# A Nanobody Against a Bacterial DUF503 Protein

The starting design was a nanobody modelled against a bacterial DUF503 domain-containing protein, with all three of its CDR loops reaching the target. None of the binders described here was made or assayed, and all structures and binding effects are computed predictions.

Target sequence: MIIGTLIMSIHIPASESLKGKRAVLRSPLTRTRNSFNVSIAEVDHLDKWQRATIGVACVNTDQKHANATLDKVVELWNRESDLQILDYDISLETIGLEWS

Starting nanobody sequence: QVQLQESGGGLVQAGGSLRLSCAASGNADNILRMGWYRQAPGKERELVASILPLGITNYADSVKGRFTISRDNAKNTVYLQMNSLKPEDTAVYYCAATLRGRPSFLGDREEAYQYWGQGTQVTVSS

Predicted starting complex, target first:
């Protein structure tokens, strides 16, 4: 079993309020949930007007598929014109299954 | 298992330019971040620049505007274009890479980089 995780550090340069941040994040969050079999949420910098940390997790049987899914999520967010990805990191963990 | 091989170092006069290359071989498909560190004699190794597959970059303040990192994902190769070189840029330059599949989330911290090249000398004369 493969568990894939993605963390994205986001800057929202034009945001002037938490309401403005939520408005910018709403579309890419919704599209990510609709387009990919992943869990996604804002996980840090919740009180910052111009920063967000986005966490993504997926379960898969294959490392190549998990990587491809998470790469496509980053690509979706990278195309957003109202925000900037400052950094991201991807981690894969193999969980052994002992079934006979 | 990834091997990193630097090239392009040498001697150059101040104000000149050099382009470093680093090719990754072996099981290079798991590389996430690639970057350049440098170490001058008697000093600690420091980040110069790093790049993610989508082209997101990070630069040391001392090289911003003078150095440009770029990456060819199909060739698993990273480049460092060094312009307006200064004597203080004299160092051994190391290529380094992070892997996917390590739960690190350390960003550009030196500890995140699992693979390192042997280094290439850059010497800038006044």
């Amino acid at each position: 079993m493969i568990i894939g995780t993605l963390i994205m550090s986001i800057h929202i340069p034009a945001s002037e309020s938490l309401k403005g941040k939520r408005a910018v994040l709403r579309s890419p969050l919704t599209r990510t949930r609709n387009s990919f079999n992943v869990s996604i949420a804002e996980v840090d910098h919740l009180d910052k007007w111009q920063r967000a940390t986005i966490g993504v997790a997926c379960v898969n049987t294959d490392q190549k598929h998990a990587n491809a899914t998470l790469d496509k999520v980053v690509e979706l967010w990278n195309r957003e014109s109202d925000l900037q990805i400052l950094d991201y990191d991807i981690s894969l963990e193999t969980i052994g299954l002992e079934w006979s | 298992q990834v091997q990193l091989q630097e090239s392009g170092g040498g001697l150059v006069q101040a104000g000149g330019s050099l382009r470093l290359s680093c090719a990754a071989s072996g099981n290079a498909d798991n590389i996430l971040r690639m970057g350049w560190y440098r170490q001058a004699p008697g000093k600690e190794r420091e980040l110069v620049a790093s790049i993610l597959p989508l082209g997101i970059t990070n630069y040391a303040d001392s090289v911003k505007g003078r150095f440009t990192i770029s990456r060819d994902n199909a060739k698993n190769t990273v480049y460092l274009q060094m312009n307006s070189l200064k004597p203080e840029d004299t160092a051994v330059y190391y290529c380094a890479a992070t892997l996917r599949g390590r739960p690190s989330f350390l960003g550009d911290r030196e500890e995140a980089y699992q693979y390192w090249g042997q280094g290439t000398q850059v010497t800038v004369s006044s």

Residues are numbered sequentially along each chain, without an antibody numbering scheme. In the binder's CDR1, L32 lay against target D89 and I90, while R33 formed a salt bridge with target D87 and a hydrogen bond to the backbone of target Y88. In CDR2, L52 and I56 rested on the target strand carrying I85, D87 and Y88, and L54 met the helix carrying V74, E75 and N78. In CDR3, R100 engaged target N67 and D71, and F105 covered target I7, D89 and S91.

All substitutions below are in the binder. Each candidate was built from the working design, the best so far, and compared with it.

## L54->F + R100->F

L54 sat against target V74, E75 and N78, while R100 hydrogen-bonded to target N67 and formed a salt bridge with D71. With phenylalanine at both positions, the predicted effect was strongly negative, and the binder could not be placed reliably. A rigid ring may have crowded the helix, or the lost salt bridge may have mattered.

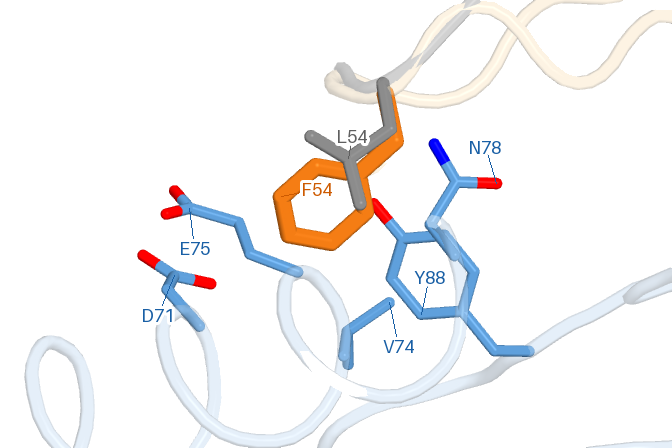
L54->F laid onto the earlier pose near target V74, E75 and N78, with the old side chain gray, the new one orange and target residues blue. Throughout, dashed lines are the polar contacts of just the one model drawn; a bond that most other predictions lack is treated as absent in the text.

## L52->I + L54->M

These substitutions exchanged the leucine resting on target D87 and Y88 and the leucine facing the target helix. The candidate was predicted to bind much worse and had no dependable binding mode. Both replacements are hydrophobic, so shape was the likelier problem: isoleucine branches closer to the backbone, and methionine is longer and more flexible.

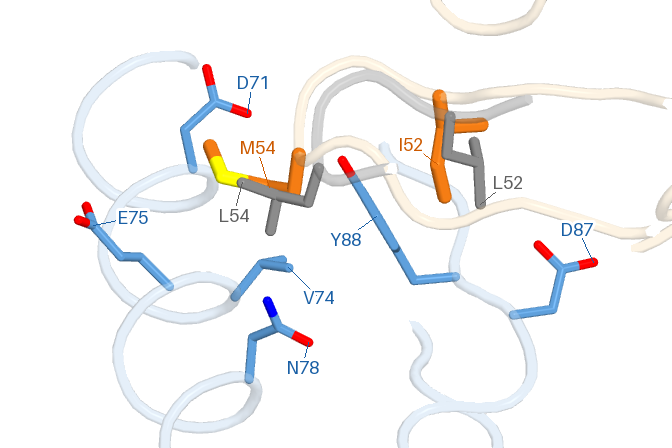
L52->I + L54->M beside target V74, E75, N78, D87 and Y88.

## P53->M + I56->L

In CDR2, P53 grazed target Y88, and I56 lay against target I85 and Y88. This candidate was far inferior by the score, with an uncertain position on the target. Removing proline could have loosened the loop, and leucine could have fitted the strand less well, but the two effects were not separated.

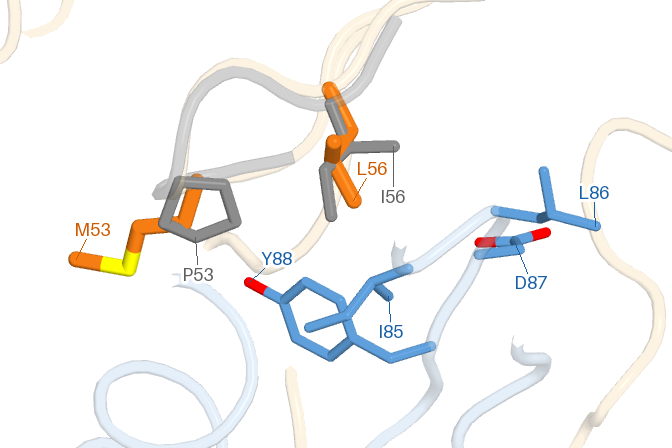
I56->L + P53->M near target I85, D87 and Y88.

## R33->E + L54->D

R33 paired with target D87 and bonded to the Y88 backbone, while L54 touched target V74, E75 and N78. Making both acidic had a large negative predicted effect, and no credible complex emerged. Repulsion was a plausible cause, since the new carboxylates would have faced target D87 and E75.

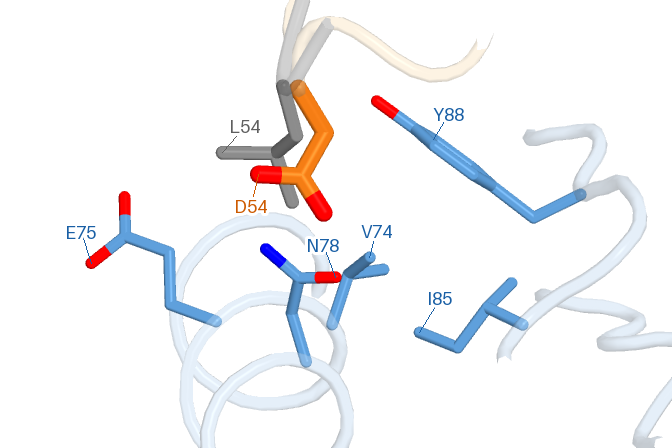
L54->D laid onto the earlier pose near target V74, E75 and N78.

## L52->W + F105->L

L52 contacted target D87 and Y88. F105, in CDR3, lay over target I7, D89 and S91 and made a backbone hydrogen bond to D89. The candidate was predicted to bind worse, and its placement was unreliable. Tryptophan may have been too bulky against the strand, although the smaller side chain at position 105 could also have contributed.

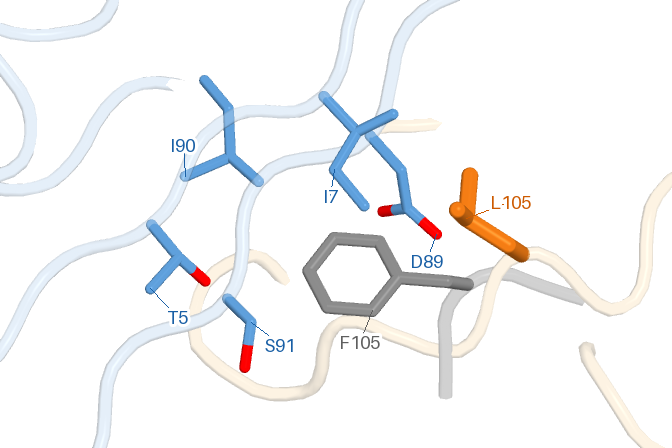
F105->L laid onto the earlier pose near target I7, D89 and S91.

## F105->R + L106->I

This pair replaced the ring over target I7, D89 and S91 and the neighbouring leucine, which only brushed target D89. The predicted effect was roughly neutral. R105 made only light contact with target D89 and I106 had no lasting contact, but binder S104 gained a hydrogen bond to D89. Either the ring contributed little or the new bond offset its loss.

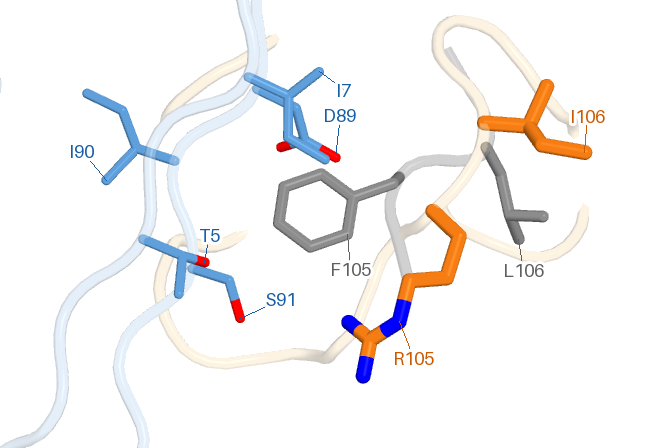
F105->R + L106->I beside target I7, D89 and S91.

## P103->Q

P103 in CDR3 had a glancing contact with target S91. With glutamine there, the candidate was about level by the score. Q103 touched that serine just as lightly, while binder R33 gained a salt bridge with target D89 and binder F105 lost its backbone bond to it. These changes may have cancelled, and the starting design remained the working design.

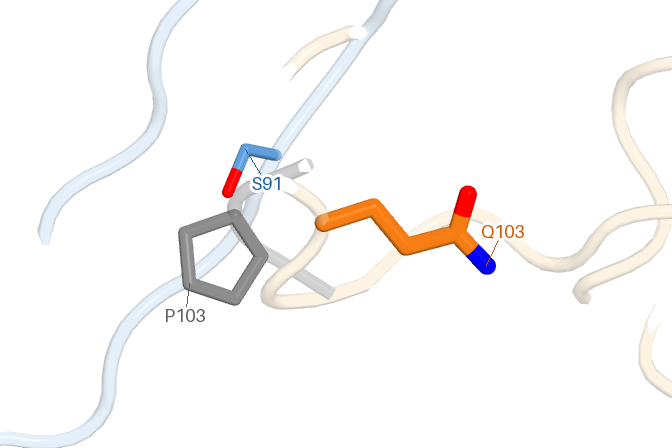
P103->Q beside target S91.

## L54->R

The leucine against target V74, E75 and N78 was changed alone to arginine. The predicted effect was negative, and the binder's position became uncertain. Although target D71 and E75 offered possible charge partners, a long, charged side chain probably suited the space beside V74 less well than a compact nonpolar one.

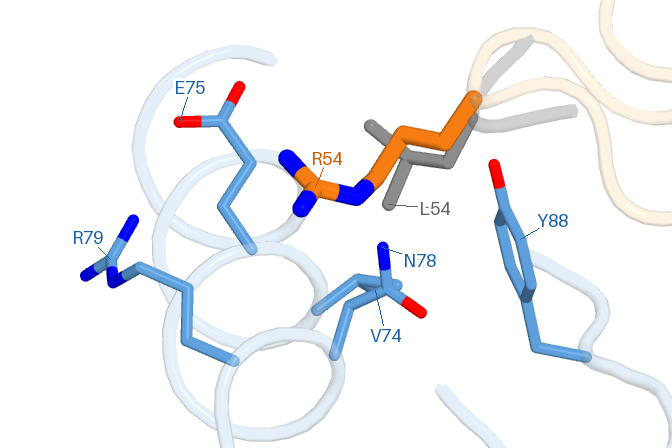
L54->R laid onto the earlier pose near target V74, E75, N78 and R79.

## R102->T

R102 in CDR3 skimmed target S91 and L92. The threonine candidate was predicted to bind better and became the working design. T102 kept the same faint contacts, which therefore did not explain the gain. A shorter, β-branched residue may have steadied the loop.

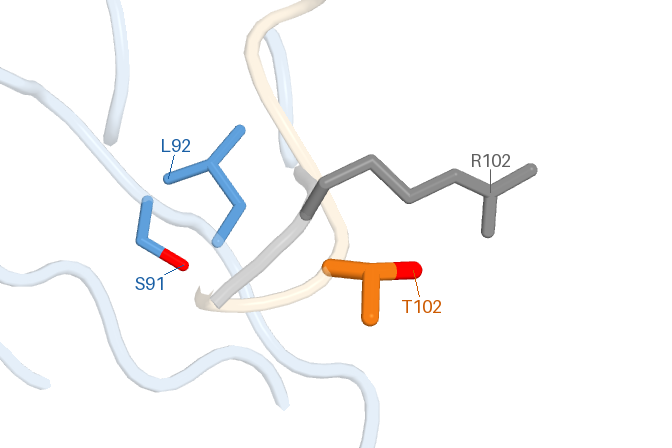
R102->T beside target S91 and L92.

## L52->I + L54->V

In the working design, L52 lay on target D87 and Y88, and L54 reached target Y88 as well as V74, E75 and N78. Two β-branched replacements gave a candidate far inferior by the score, with no trustworthy placement. Both candidates carrying I52 had now fared badly, which cast suspicion on it, but each also altered position 54.

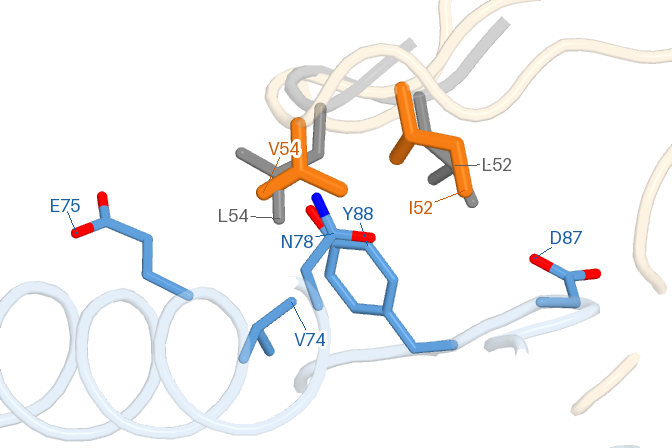
L52->I + L54->V beside target V74, E75, N78, D87 and Y88.

## L54->A + L106->D

L54 spanned the target helix and Y88, whereas L106 only just reached target D89. The predicted effect was positive, and both substitutions joined T102 in the working design. A54 lay against target Y88 and made backbone hydrogen bonds to target N78 and Y88, while D106 had no persistent partner. The small alanine may have let CDR2 approach more closely, although the gain could not be assigned to either substitution alone.

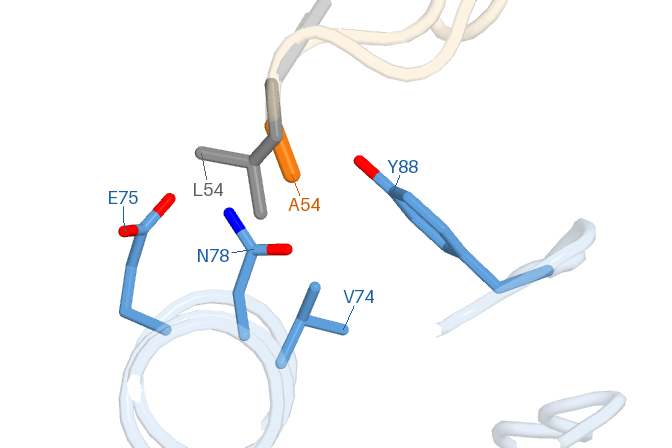
L54->A beside target V74, E75, N78 and Y88.

## P53->R + G107->S

P53 lightly touched target Y88, and G107 in CDR3 lightly touched target D87. This candidate was predicted to bind far worse, and the model gave it no convincing orientation. Proline restricts a backbone and glycine permits unusual turns, so either substitution could have reshaped a contacting loop.

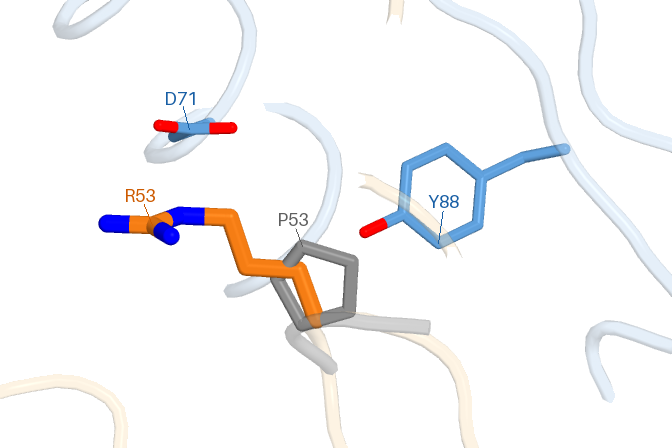
P53->R near target D71 and Y88.

## L32->N

L32 in CDR1 rested on target D89 and I90. Asparagine made the candidate inferior by the score. N32 only grazed target Y88 and D89. It may have given up the leucine's nonpolar contact while placing an amide near the strand without a good hydrogen-bonding partner.

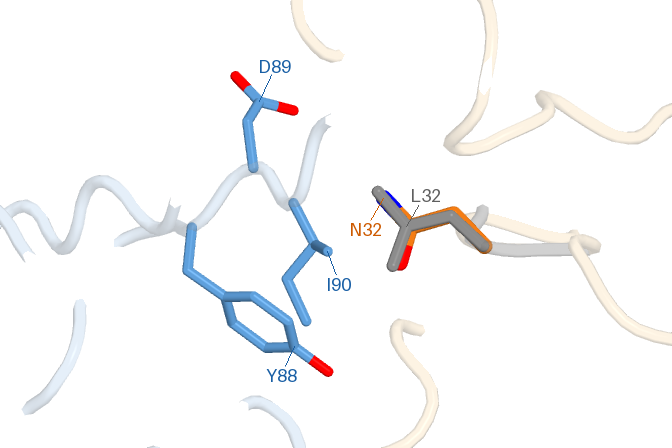
L32->N beside target Y88, D89 and I90.

## L52->R + I56->V

L52 met target D87 and Y88, and I56 met target I85 and Y88. The predicted effect of changing both was strongly negative, leaving the binding mode unresolved. Arginine might have paired with target D87, but it would also have brought a second positive charge near binder R33, while valine offered less nonpolar surface to the strand.

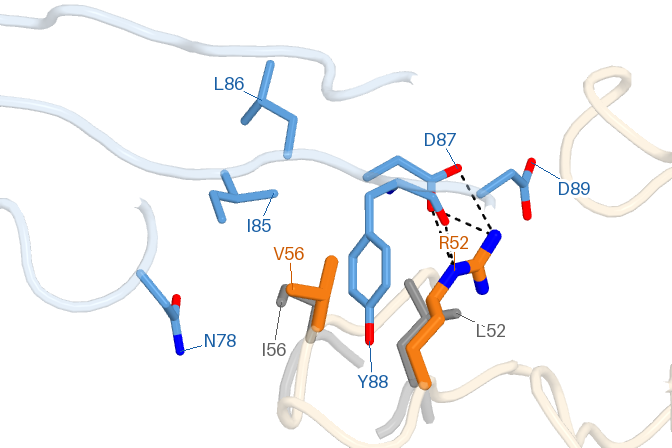
L52->R + I56->V beside target I85, D87 and Y88.

## L32->A + A54->L

L32 contacted target D89 and I90, while A54 touched target Y88 and bonded through its backbone to N78 and Y88. The candidate was superior by the score and became the working design, retaining T102 and D106.

The binder shifted on the target. A32 made no consistent contact, and the restored L54 lay against target D71, V74 and Y88, keeping the backbone bond to Y88. Binder R33 gained a hydrogen bond to the target L86 backbone, P53 settled onto target Y88, and I56 reached target N78. Binder R100 lost its salt bridge with target D71, and F105 no longer covered target I7 and D89. Trimming position 32 may have allowed CDR2 to seat more fully, though the two substitutions shared the result.

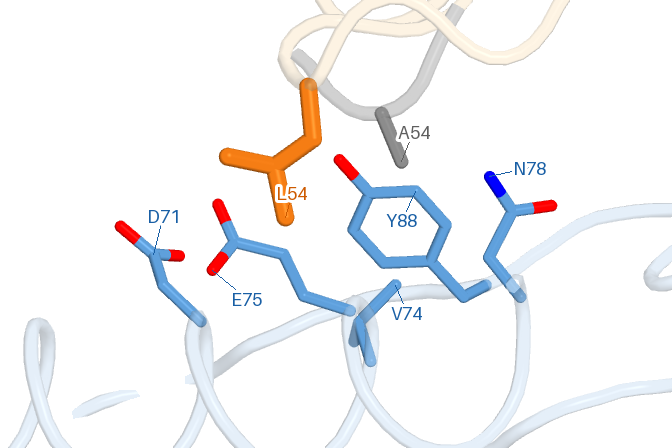
A54->L beside target D71, V74, N78 and Y88.

## A32->N + G107->S

A32 had no regular target partner, and G107 brushed target L86 and D87. The candidate was predicted to bind much worse and could not be positioned with confidence. Asparagine had already been unfavorable at position 32, and serine might have crowded the strand, so either could have been responsible.

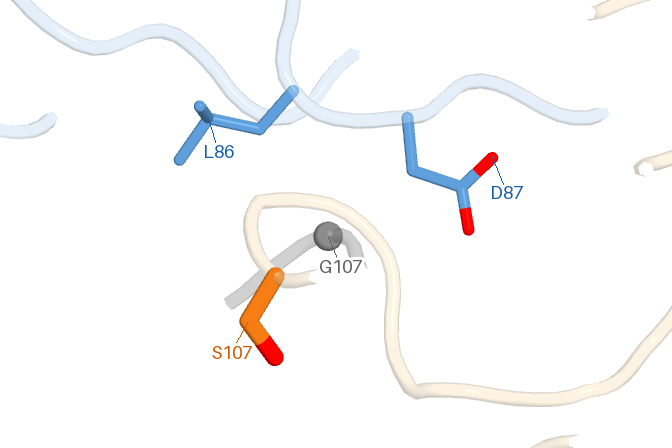
G107->S laid onto the earlier pose near target L86 and D87.

## G107->S

Here the glycine skimming target L86 and D87 was changed alone. The predicted effect was again strongly negative, with no reliable placement. Serine was thus sufficient for a large loss and may also have accounted for the two pairs containing it. Position 107 probably needed glycine's backbone freedom or its lack of a side chain.

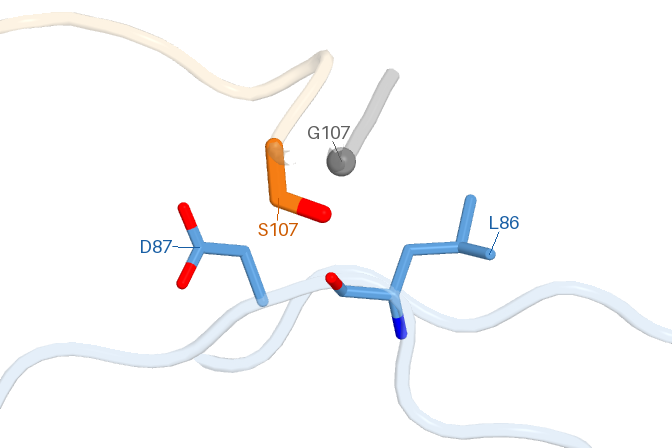
G107->S laid onto the earlier pose beside target L86 and D87.

## The final design and what the target favored

The best design differed from the start by L32->A + R102->T + L106->D. It was predicted to bind far better than the starting nanobody, although confidence in its interface was only moderate.

Final nanobody sequence: QVQLQESGGGLVQAGGSLRLSCAASGNADNIARMGWYRQAPGKERELVASILPLGITNYADSVKGRFTISRDNAKNTVYLQMNSLKPEDTAVYYCAATLRGTPSFDGDREEAYQYWGQGTQVTVSS

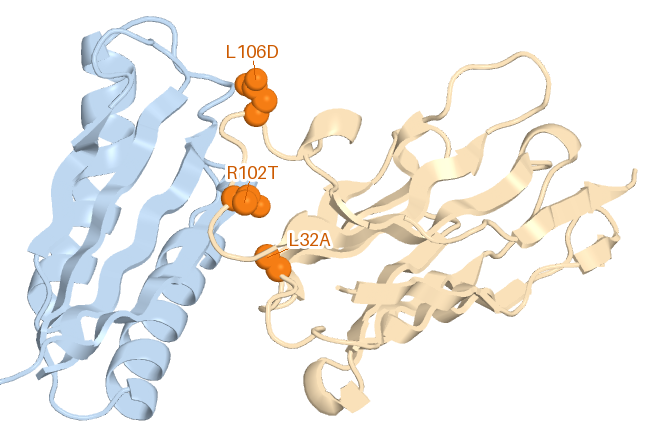
The final complex, with the target pale blue, the binder pale orange and the side chains that differ from the start as orange spheres.

The modelled interface centred on target Y88, which was contacted by binder L52, P53, L54 and I56. Binder R33 held target D87 and the L86 backbone. In CDR3, the backbones of G101 and S104 bonded to target D89 and D87 respectively, and P103 lay against D89. Binder F105 now rested on target H45 and R51, with backbone bonds to S9 and R51, and D106 formed a salt bridge with target R51.

The predictions favored a compact, nonpolar CDR2 around target Y88, with leucine or alanine at binder position 54. They also favored keeping L52, P53 and I56, though these were changed only in pairs. The final model placed a positive side chain at binder position 33 opposite target D87 and a negative one at 106 opposite target R51, but neither was tested alone. Elsewhere the preference was for small residues: alanine at 32 when paired with L54, threonine at 102 and glycine at 107. The clearest choices to avoid, by these predictions, were serine at 107, asparagine at 32 and arginine at 54, followed by combinations that altered the shape or charge of CDR2 around target Y88.